Target, clathrin heavy chain 1-like from a flowering plant: MLLNVIDIFVLVILWPAQRNLIREATAFLLDVLKPNLPEHGFLQTKVLEINLVTFPNVADAILANGMFSHYDRPRIAQLCEKAGLYVRALQVMPC

Starting binder, a nanobody: QVQLQESGGGLVQPGGSLRLSCAASGTSEIPILQGWYRQAPGKERELVASITFFGSAYYAESVEGRFTISRDNVKNTLYLQMNSLKPEDTAMYYCRDFGTGSWGQGTQVTVSS

Predicted complex (target, then binder):
């Protein structure tokens, strides 16, 4: 990846703000997605994806507590493996 | 680094009530998800209840209807109201901030006749 002034600005100056935006968005979406409806599946997947990278303990708790049921299981299992959450990856896999 | 301090544990008779507190310090960041775990002797630590910053709560089946998790956002304090306590609820209770991964030191709850 070729770094330039904008890339350096994002990586060094804006990263704390980006992480904080993910924190606030996650907090909001957890409340919006509380009903755990089938039509929530895409957003459930996105919330898990970004948090398996940014706040993996939050993502793990969402999975462990059964908060979501309609996310993309093969995709989330793959990401759990990358995050080192191997027991969770097995739990999430479709049968 | 967020620091978490539990209090409110103790010895109580079956059917009694206790209220646990977990005061957080060392951060101004919002807590995405916080929760209470418990660990009985010889058992693994288990998640008992969790709450989102905006107040959505989730409970383990074994405590639903008896325990209530809540937050005071002004005091940055997490609570667990435990009613209708049973001997099976005897454990060390820990609070956790899932955003930071931090744990408190624990507070002992003992329910005995």

The site is mostly helical. Target Arg23, Glu24, Asp31 and Lys34 supply charges; Ala27, Phe28, Leu30, Phe55, Val58, Ala61 and Met67 supply nonpolar surface; Asn57 and Asn65 offer hydrogen bonds. Every structure and binding effect here is computed, and however plausible, none is measured.

Numbering is sequential along each chain, without an antibody scheme. All edits are to the binder, and each mutant is compared with its parent, the best design so far.

## Mutant 1

Binder Ile30 touches target Arg23 and Glu24, Gly55 grazes Asp31, Tyr58 meets Asn65 and Met67, and Arg96 hydrogen-bonds to Asn57. What's the likely effect of isoleucine 30 to arginine, glycine 55 to glutamate, tyrosine 58 to valine and arginine 96 to glutamine?

Prediction: Likely a large loss in binding. No reliable pose emerges. Like charges may clash near target Arg23 and Asp31.

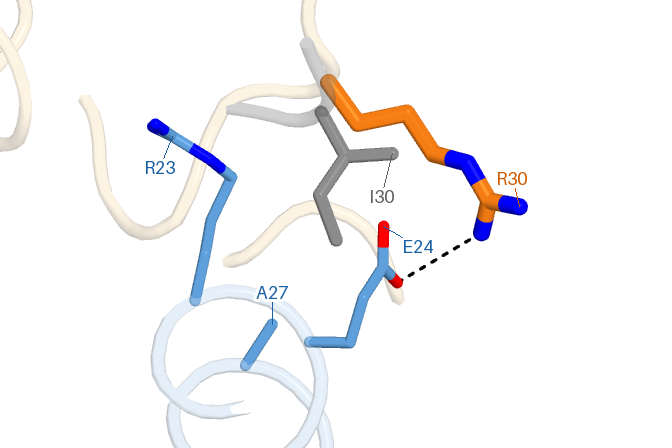
Isoleucine 30 to arginine near target Arg23 and Glu24, with the old side chain gray, the new orange and target residues blue. Dashes in these pictures mark polar contacts in a single prediction; the text goes by what most predictions agree on, which may be fewer bonds.

## Mutant 2

Binder Ser50 and Ser56 hydrogen-bond to target Asn65 and Asp31 respectively, Tyr58 meets Asn65 and Met67, and Phe98 covers Asn57, Val58 and Ala61. Suppose someone makes serine 50 to threonine, serine 56 to aspartate, tyrosine 58 to glycine and phenylalanine 98 to methionine. Is that an upgrade?

Prediction: No, a steep downgrade. The placement is uncertain, but two rings disappear and the aspartate may repel target Asp31.

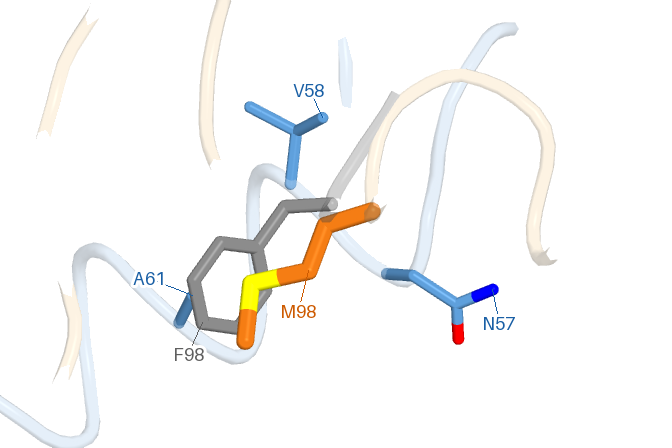
Phenylalanine 98 to methionine beside target Asn57, Val58 and Ala61.

## Mutant 3

Binder Glu29 forms a salt bridge with target Arg23, Tyr58 lies against Asn65 and Met67, Phe98 covers Val58, and Gly99 brushes Phe55. I'm considering ordering glutamate 29 to valine, tyrosine 58 to lysine, phenylalanine 98 to leucine and glycine 99 to leucine. Does it bind better or worse?

Prediction: Much worse, with no dependable pose. Valine cannot keep the salt bridge, one possible cause.

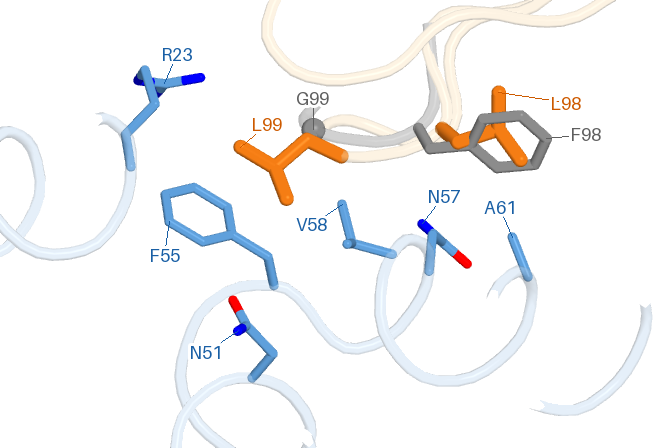
Glycine 99 and phenylalanine 98 to leucine, overlaid on the parent's pose near target Phe55 and Val58.

## Mutant 4

Binder Ile32 nestles among target Arg23, Thr26, Phe55 and Val58, Ser50 bonds to Asn65, and Gly55 and Gly99 skim Asp31 and Phe55 respectively. Where does isoleucine 32 to arginine, serine 50 to leucine, glycine 55 to isoleucine and glycine 99 to tyrosine land?

Prediction: Far below the parent, without a trustworthy pose. Arginine probably suits that largely nonpolar patch poorly, and the other edits add bulk.

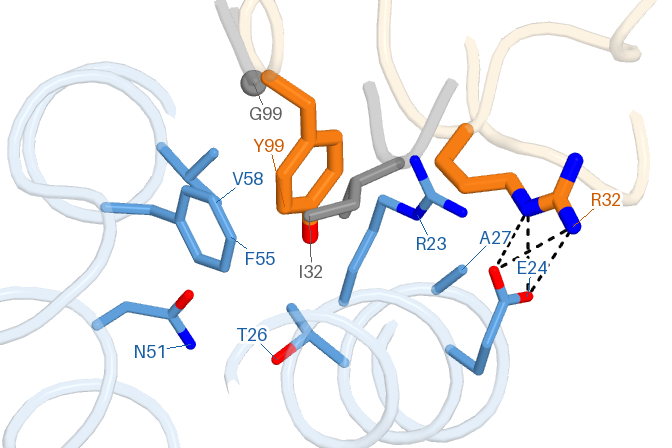
Isoleucine 32 to arginine and glycine 99 to tyrosine near target Arg23, Phe55 and Val58.

## Mutant 5

Binder Phe54 rests on target Ala27, Phe28 and Asp31, while Gly99 grazes Phe55 and Val58. Would phenylalanine 54 to lysine with glycine 99 to proline be a step backward?

Prediction: No, more like standing still. Lys54 keeps only target Asp31, while Pro99 settles against Phe55 and Val58. Loss and gain may cancel.

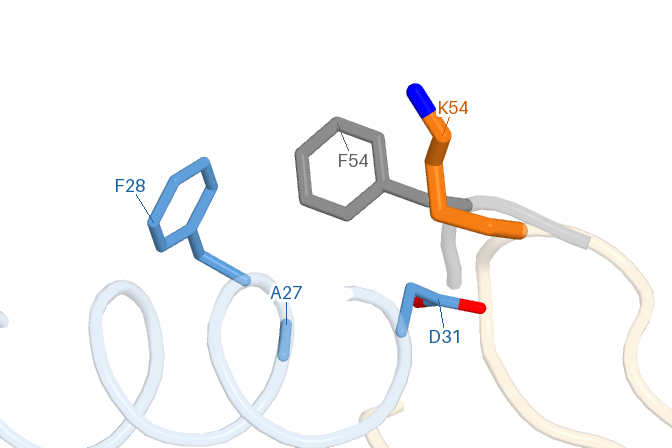
Phenylalanine 54 to lysine beside target Ala27, Phe28 and Asp31.

## Mutant 6

Binder Phe54 covers target Ala27, Phe28 and Asp31, and Gly101 hardly reaches Asn57. True or false: phenylalanine 54 to tyrosine with glycine 101 to aspartate changes binding very little.

Prediction: False; binding improves, and this becomes the parent. Tyr54 keeps the ring's contacts, and Asp101 hydrogen-bonds to target Asn57. That bond may help, though neither edit is tested alone.

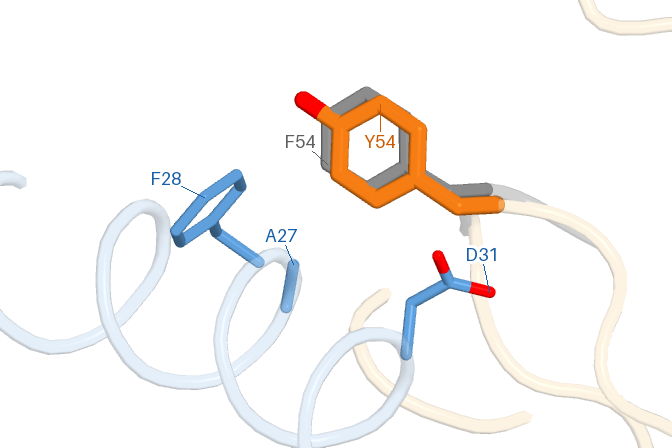
Phenylalanine 54 to tyrosine beside target Ala27, Phe28 and Asp31.

## Mutant 7

Binder Ile32 sits by target Phe55 and Val58, Thr52 touches Leu30, Tyr54 covers Ala27, Phe28 and Asp31, and Asp101 bonds to Asn57. What's the likely effect of isoleucine 32 to leucine, threonine 52 to serine, tyrosine 54 to alanine and aspartate 101 to asparagine?

Prediction: Likely a large loss. Leu32 and Ser52 retain their contacts, but Ala54 reaches only target Asp31 and Asn101 lacks the hydrogen bond. These losses may add up.

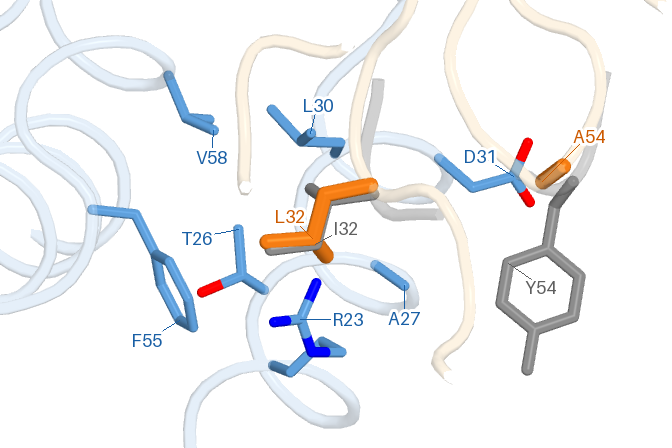
Isoleucine 32 to leucine and tyrosine 54 to alanine near target Ala27, Asp31 and Phe55.

## Mutant 8

Binder Ser56 bonds to target Asp31 and touches Lys34; Gly99 skims Phe55 and Val58. Suppose we swap in serine 56 to arginine and glycine 99 to asparagine. Would that be an upgrade?

Prediction: No, a major downgrade, with no settled pose. Arginine may repel target Lys34, and asparagine may suit the nonpolar patch poorly.

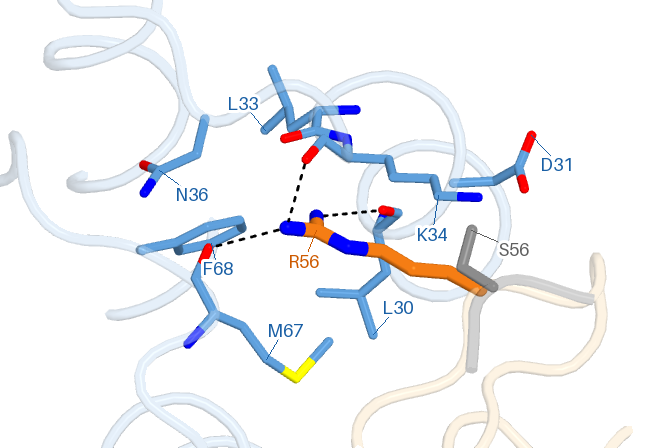
Serine 56 to arginine near target Asp31 and Lys34.

## Mutant 9

Binder Phe53 grazes target Ala27, Ser56 bonds to Asp31, Tyr58 touches Met67, and Asp101 bonds to Asn57. Before I order it, does phenylalanine 53 to glutamate, serine 56 to isoleucine, tyrosine 58 to phenylalanine and aspartate 101 to glutamate bind better or worse?

Prediction: Worse; binding drops sharply and the pose is unresolved. Isoleucine's side chain cannot hydrogen-bond, which may contribute.

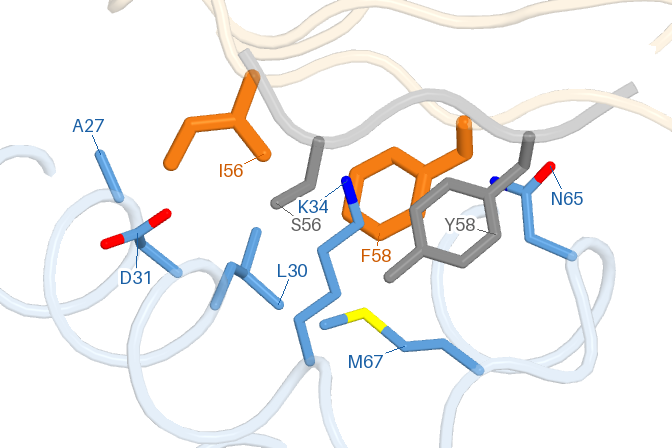
Tyrosine 58 to phenylalanine and serine 56 to isoleucine near target Asp31, Lys34 and Met67.

## Mutant 10

Binder Ile30 touches target Arg23 and Glu24, Thr52 meets Leu30, Tyr54 covers Ala27, Phe28 and Asp31, and Phe98 covers Val58 and Ala61. Where does isoleucine 30 to glutamine, threonine 52 to alanine, tyrosine 54 to valine and phenylalanine 98 to alanine land?

Prediction: Below the parent. Gln30 makes a backbone hydrogen bond to target Arg23 and Ala52 keeps Leu30, but Val54 retains only Asp31 and Ala98 only Val58. Losing both rings probably outweighs contacts gained elsewhere.

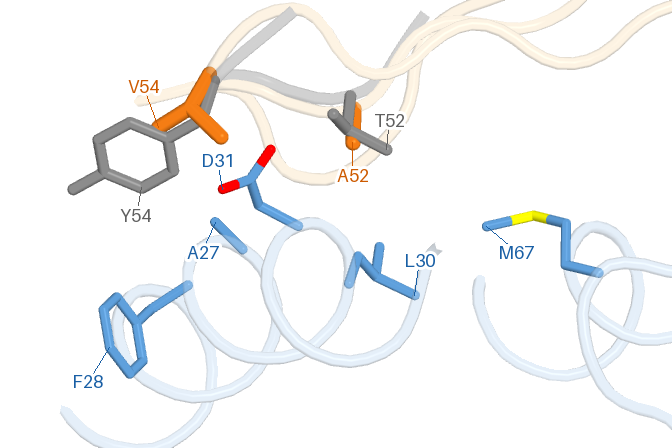
Tyrosine 54 to valine and threonine 52 to alanine near target Phe28, Leu30 and Asp31.

## Mutant 11

Binder Ser50 bonds to target Asn65, and Phe53 brushes Ala27. Would serine 50 to alanine with phenylalanine 53 to leucine be a step backward?

Prediction: Yes, binding worsens greatly, with no credible pose. Alanine removes the bonding hydroxyl, though Phe53 might also support its loop.

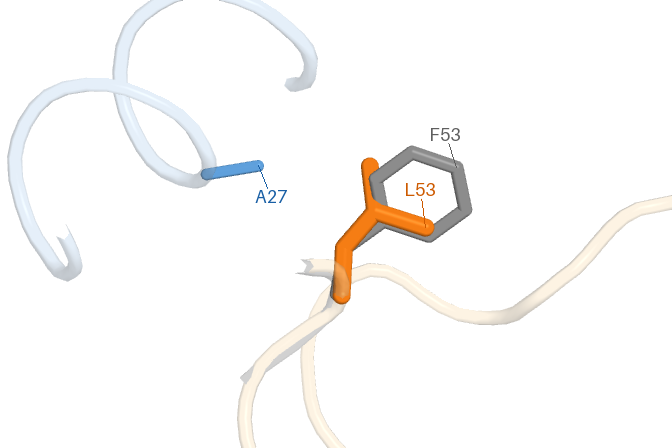
Phenylalanine 53 to leucine beside target Ala27.

## Mutant 12

Binder Gly99 skims target Phe55 and Val58, and Asp101 bonds to Asn57. True or false: glycine 99 to asparagine with aspartate 101 to proline changes binding very little.

Prediction: False; binding deteriorates badly. Both new residues only graze the target, and the hydrogen bond goes. Asn99 also appears in mutant 8, making it suspect, though proline could distort the loop.

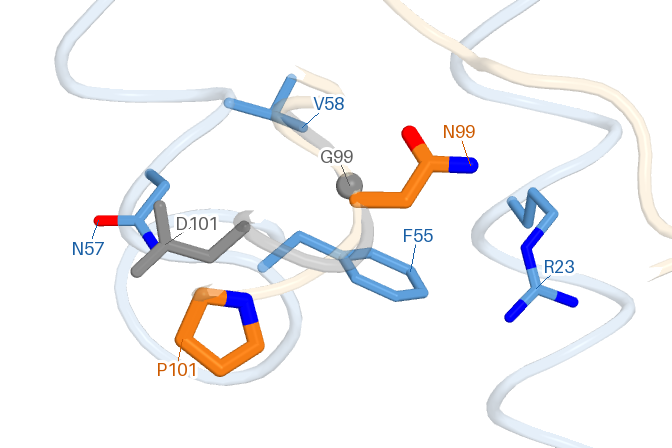
Glycine 99 to asparagine and aspartate 101 to proline near target Phe55, Asn57 and Val58.

## Mutant 13

Binder Ser56 bonds to target Asp31 and touches Lys34, while Asp101 bonds to Asn57. What's the likely effect of serine 56 to tyrosine with aspartate 101 to asparagine?

Prediction: Likely no real change. Both hydrogen bonds vanish, though Tyr56 still touches target Lys34 and Asn101 touches Asn57. Neither bond seems essential, which weakens it as an explanation for earlier losses.

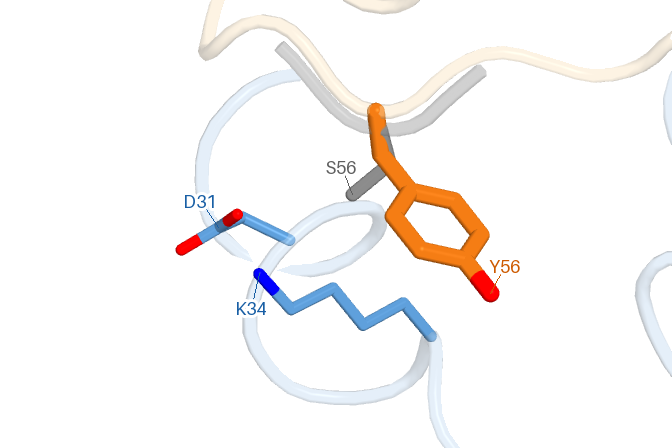
Serine 56 to tyrosine beside target Asp31 and Lys34.

## Mutant 14

Binder Leu33 grazes target Ala61, Ser56 bonds to Asp31, Phe98 covers Val58 and Ala61, and Gly99 skims Phe55. Suppose someone makes leucine 33 to isoleucine, serine 56 to asparagine, phenylalanine 98 to tyrosine and glycine 99 to alanine. Is that an upgrade?

Prediction: Yes, an upgrade, and the new parent. Ile33 reaches target Leu30, Asn56 hydrogen-bonds to Lys34 and Leu30's backbone, Tyr98 adds Asn57, and Ala99 rests on Phe55. Several modest improvements in fit may combine.

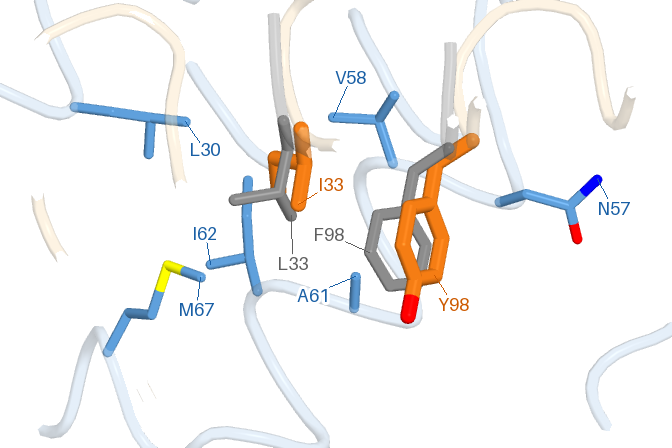
Phenylalanine 98 to tyrosine and leucine 33 to isoleucine near target Leu30, Asn57 and Val58.

## Mutant 15

Binder Thr52 touches target Leu30 and Met67, Asn56 bonds to Leu30 and Lys34, Tyr58 meets Asn65 and Met67, and Tyr98 covers Asn57, Val58 and Ala61. I might order threonine 52 to isoleucine, asparagine 56 to tryptophan, tyrosine 58 to methionine and tyrosine 98 to phenylalanine. Does it bind better or worse?

Prediction: Far worse, with no convincing pose. Every edit reduces polarity, and added bulk might crowd target Leu30.

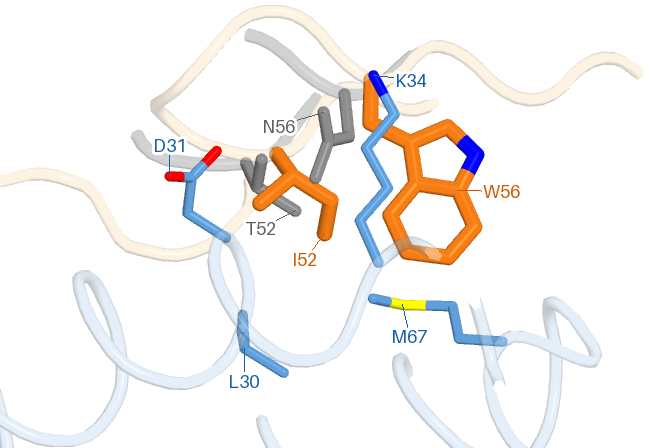
Asparagine 56 to tryptophan and threonine 52 to isoleucine near target Leu30, Lys34 and Met67.

## Mutant 16

Binder Glu29 pairs with target Arg23, Ile33 touches Leu30, Tyr98 covers Asn57, Val58 and Ala61, and Ala99 meets Phe55. Where does glutamate 29 to proline, isoleucine 33 to leucine, tyrosine 98 to arginine and alanine 99 to serine land?

Prediction: Far below the parent, its placement uncertain. Losing the salt bridge and putting charge against nonpolar surface are both plausible causes.

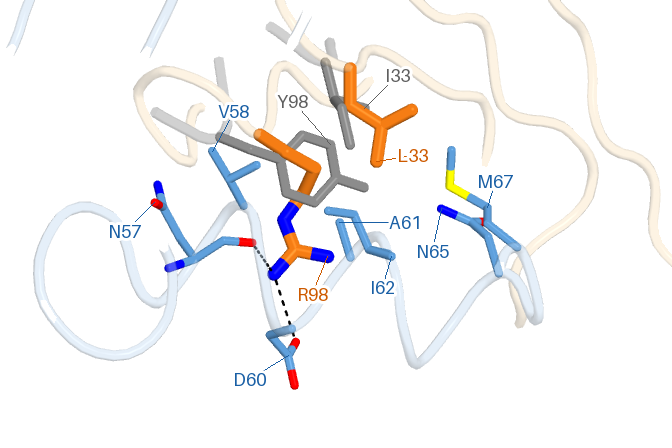
Tyrosine 98 to arginine and isoleucine 33 to leucine near target Val58, Ala61 and Met67.

## Mutant 17

Binder Ile33, Thr52 and Asn56 all contact target Leu30, and Ser50 bonds to Asn65. Would isoleucine 33 to leucine, serine 50 to valine, threonine 52 to leucine and asparagine 56 to valine be a step backward?

Prediction: Yes, a long one, leaving no reliable pose. Three polar side chains turn nonpolar, probably leaving target hydrogen-bonding groups unpartnered.

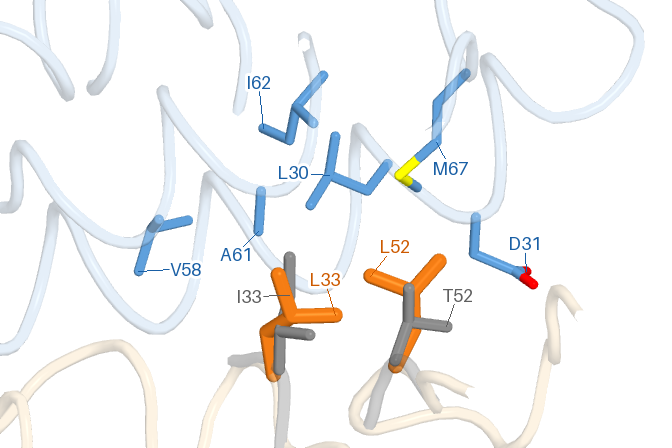
Isoleucine 33 and threonine 52 to leucine near target Leu30 and Met67.

## Mutant 18

Binder Ile30 touches target Arg23 and Glu24, Ser50 bonds to Asn65, Ala57 has no steady contact, and Tyr58 meets Asn65 and Met67. True or false: isoleucine 30 to valine, serine 50 to asparagine, alanine 57 to proline and tyrosine 58 to asparagine together change binding very little.

Prediction: False; binding improves, giving a new parent. Asn50 and Asn58 both hydrogen-bond to target Asn65, and Val30 keeps a backbone bond to Arg23. Pro57 makes no steady contact but may stiffen the loop. The paired amides plausibly help, although binder Asn56 loses its hydrogen bonds.

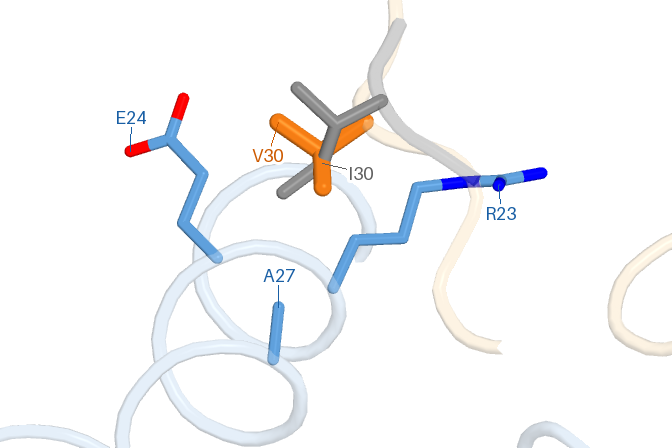
Isoleucine 30 to valine beside target Arg23 and Glu24.

## Mutant 19

Binder Ile32 touches target Arg23, Thr26, Phe55 and Val58, and Asn58 bonds to Asn65. What's the likely effect of isoleucine 32 to valine with asparagine 58 to histidine?

Prediction: Likely no real change, so the parent stays. Val32 loses target Phe55, and His58 touches Asn65 without bonding. The contacts don't explain this tolerance, but they caution against crediting that bond alone for the previous gain.

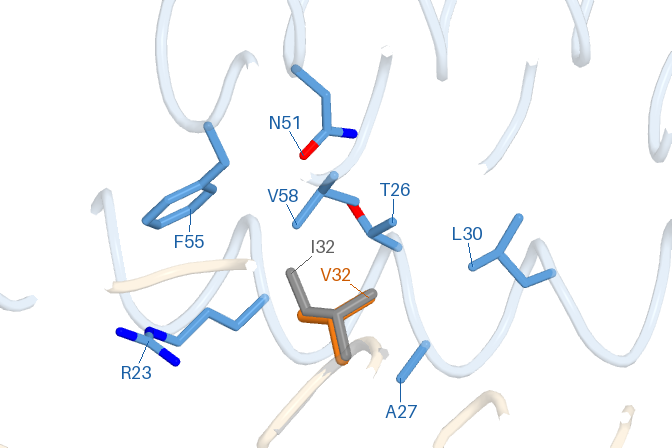
Isoleucine 32 to valine near target Thr26, Phe55 and Val58.

## What this target wants

The best design is mutant 18, which carries forward the edits of mutants 6 and 14. It is predicted to bind far better than the start, through a confidently modelled interface.

Final sequence: QVQLQESGGGLVQPGGSLRLSCAASGTSEVPIIQGWYRQAPGKERELVANITFYGNPNYAESVEGRFTISRDNVKNTLYLQMNSLKPEDTAMYYCRDYATDSWGQGTQVTVSS

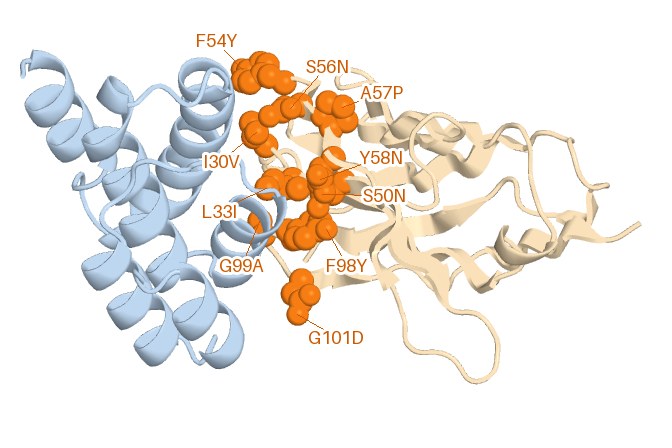
The final complex, with target pale blue, binder pale orange and side chains that differ from the start as orange spheres.

The predictions favor a nonpolar center with polar edges, though grouped edits leave individual contributions uncertain. In the center, they favor branched nonpolar side chains at binder 32 and 33, against target Phe55, Val58 and Leu30. They also favor aromatic rings at binder 54, over target Ala27 and Phe28, and at 98, over Val58 and Ala61. Binder 99 suits something compact and nonpolar beside target Phe55.

At the edges, the favored design pairs binder Glu29 with target Arg23 and places Val30 against Glu24. Binder Asn50 and Asn58 hydrogen-bond to target Asn65, Arg96 and Asp101 meet Asn57, and an uncharged polar residue at 56 lies against Lys34.

The predictions disfavor mutants that remove the salt bridge, shrink both rings, put charge at binder 32, 56 or 98, make 50 nonpolar, or place asparagine or a bulky side chain at 99.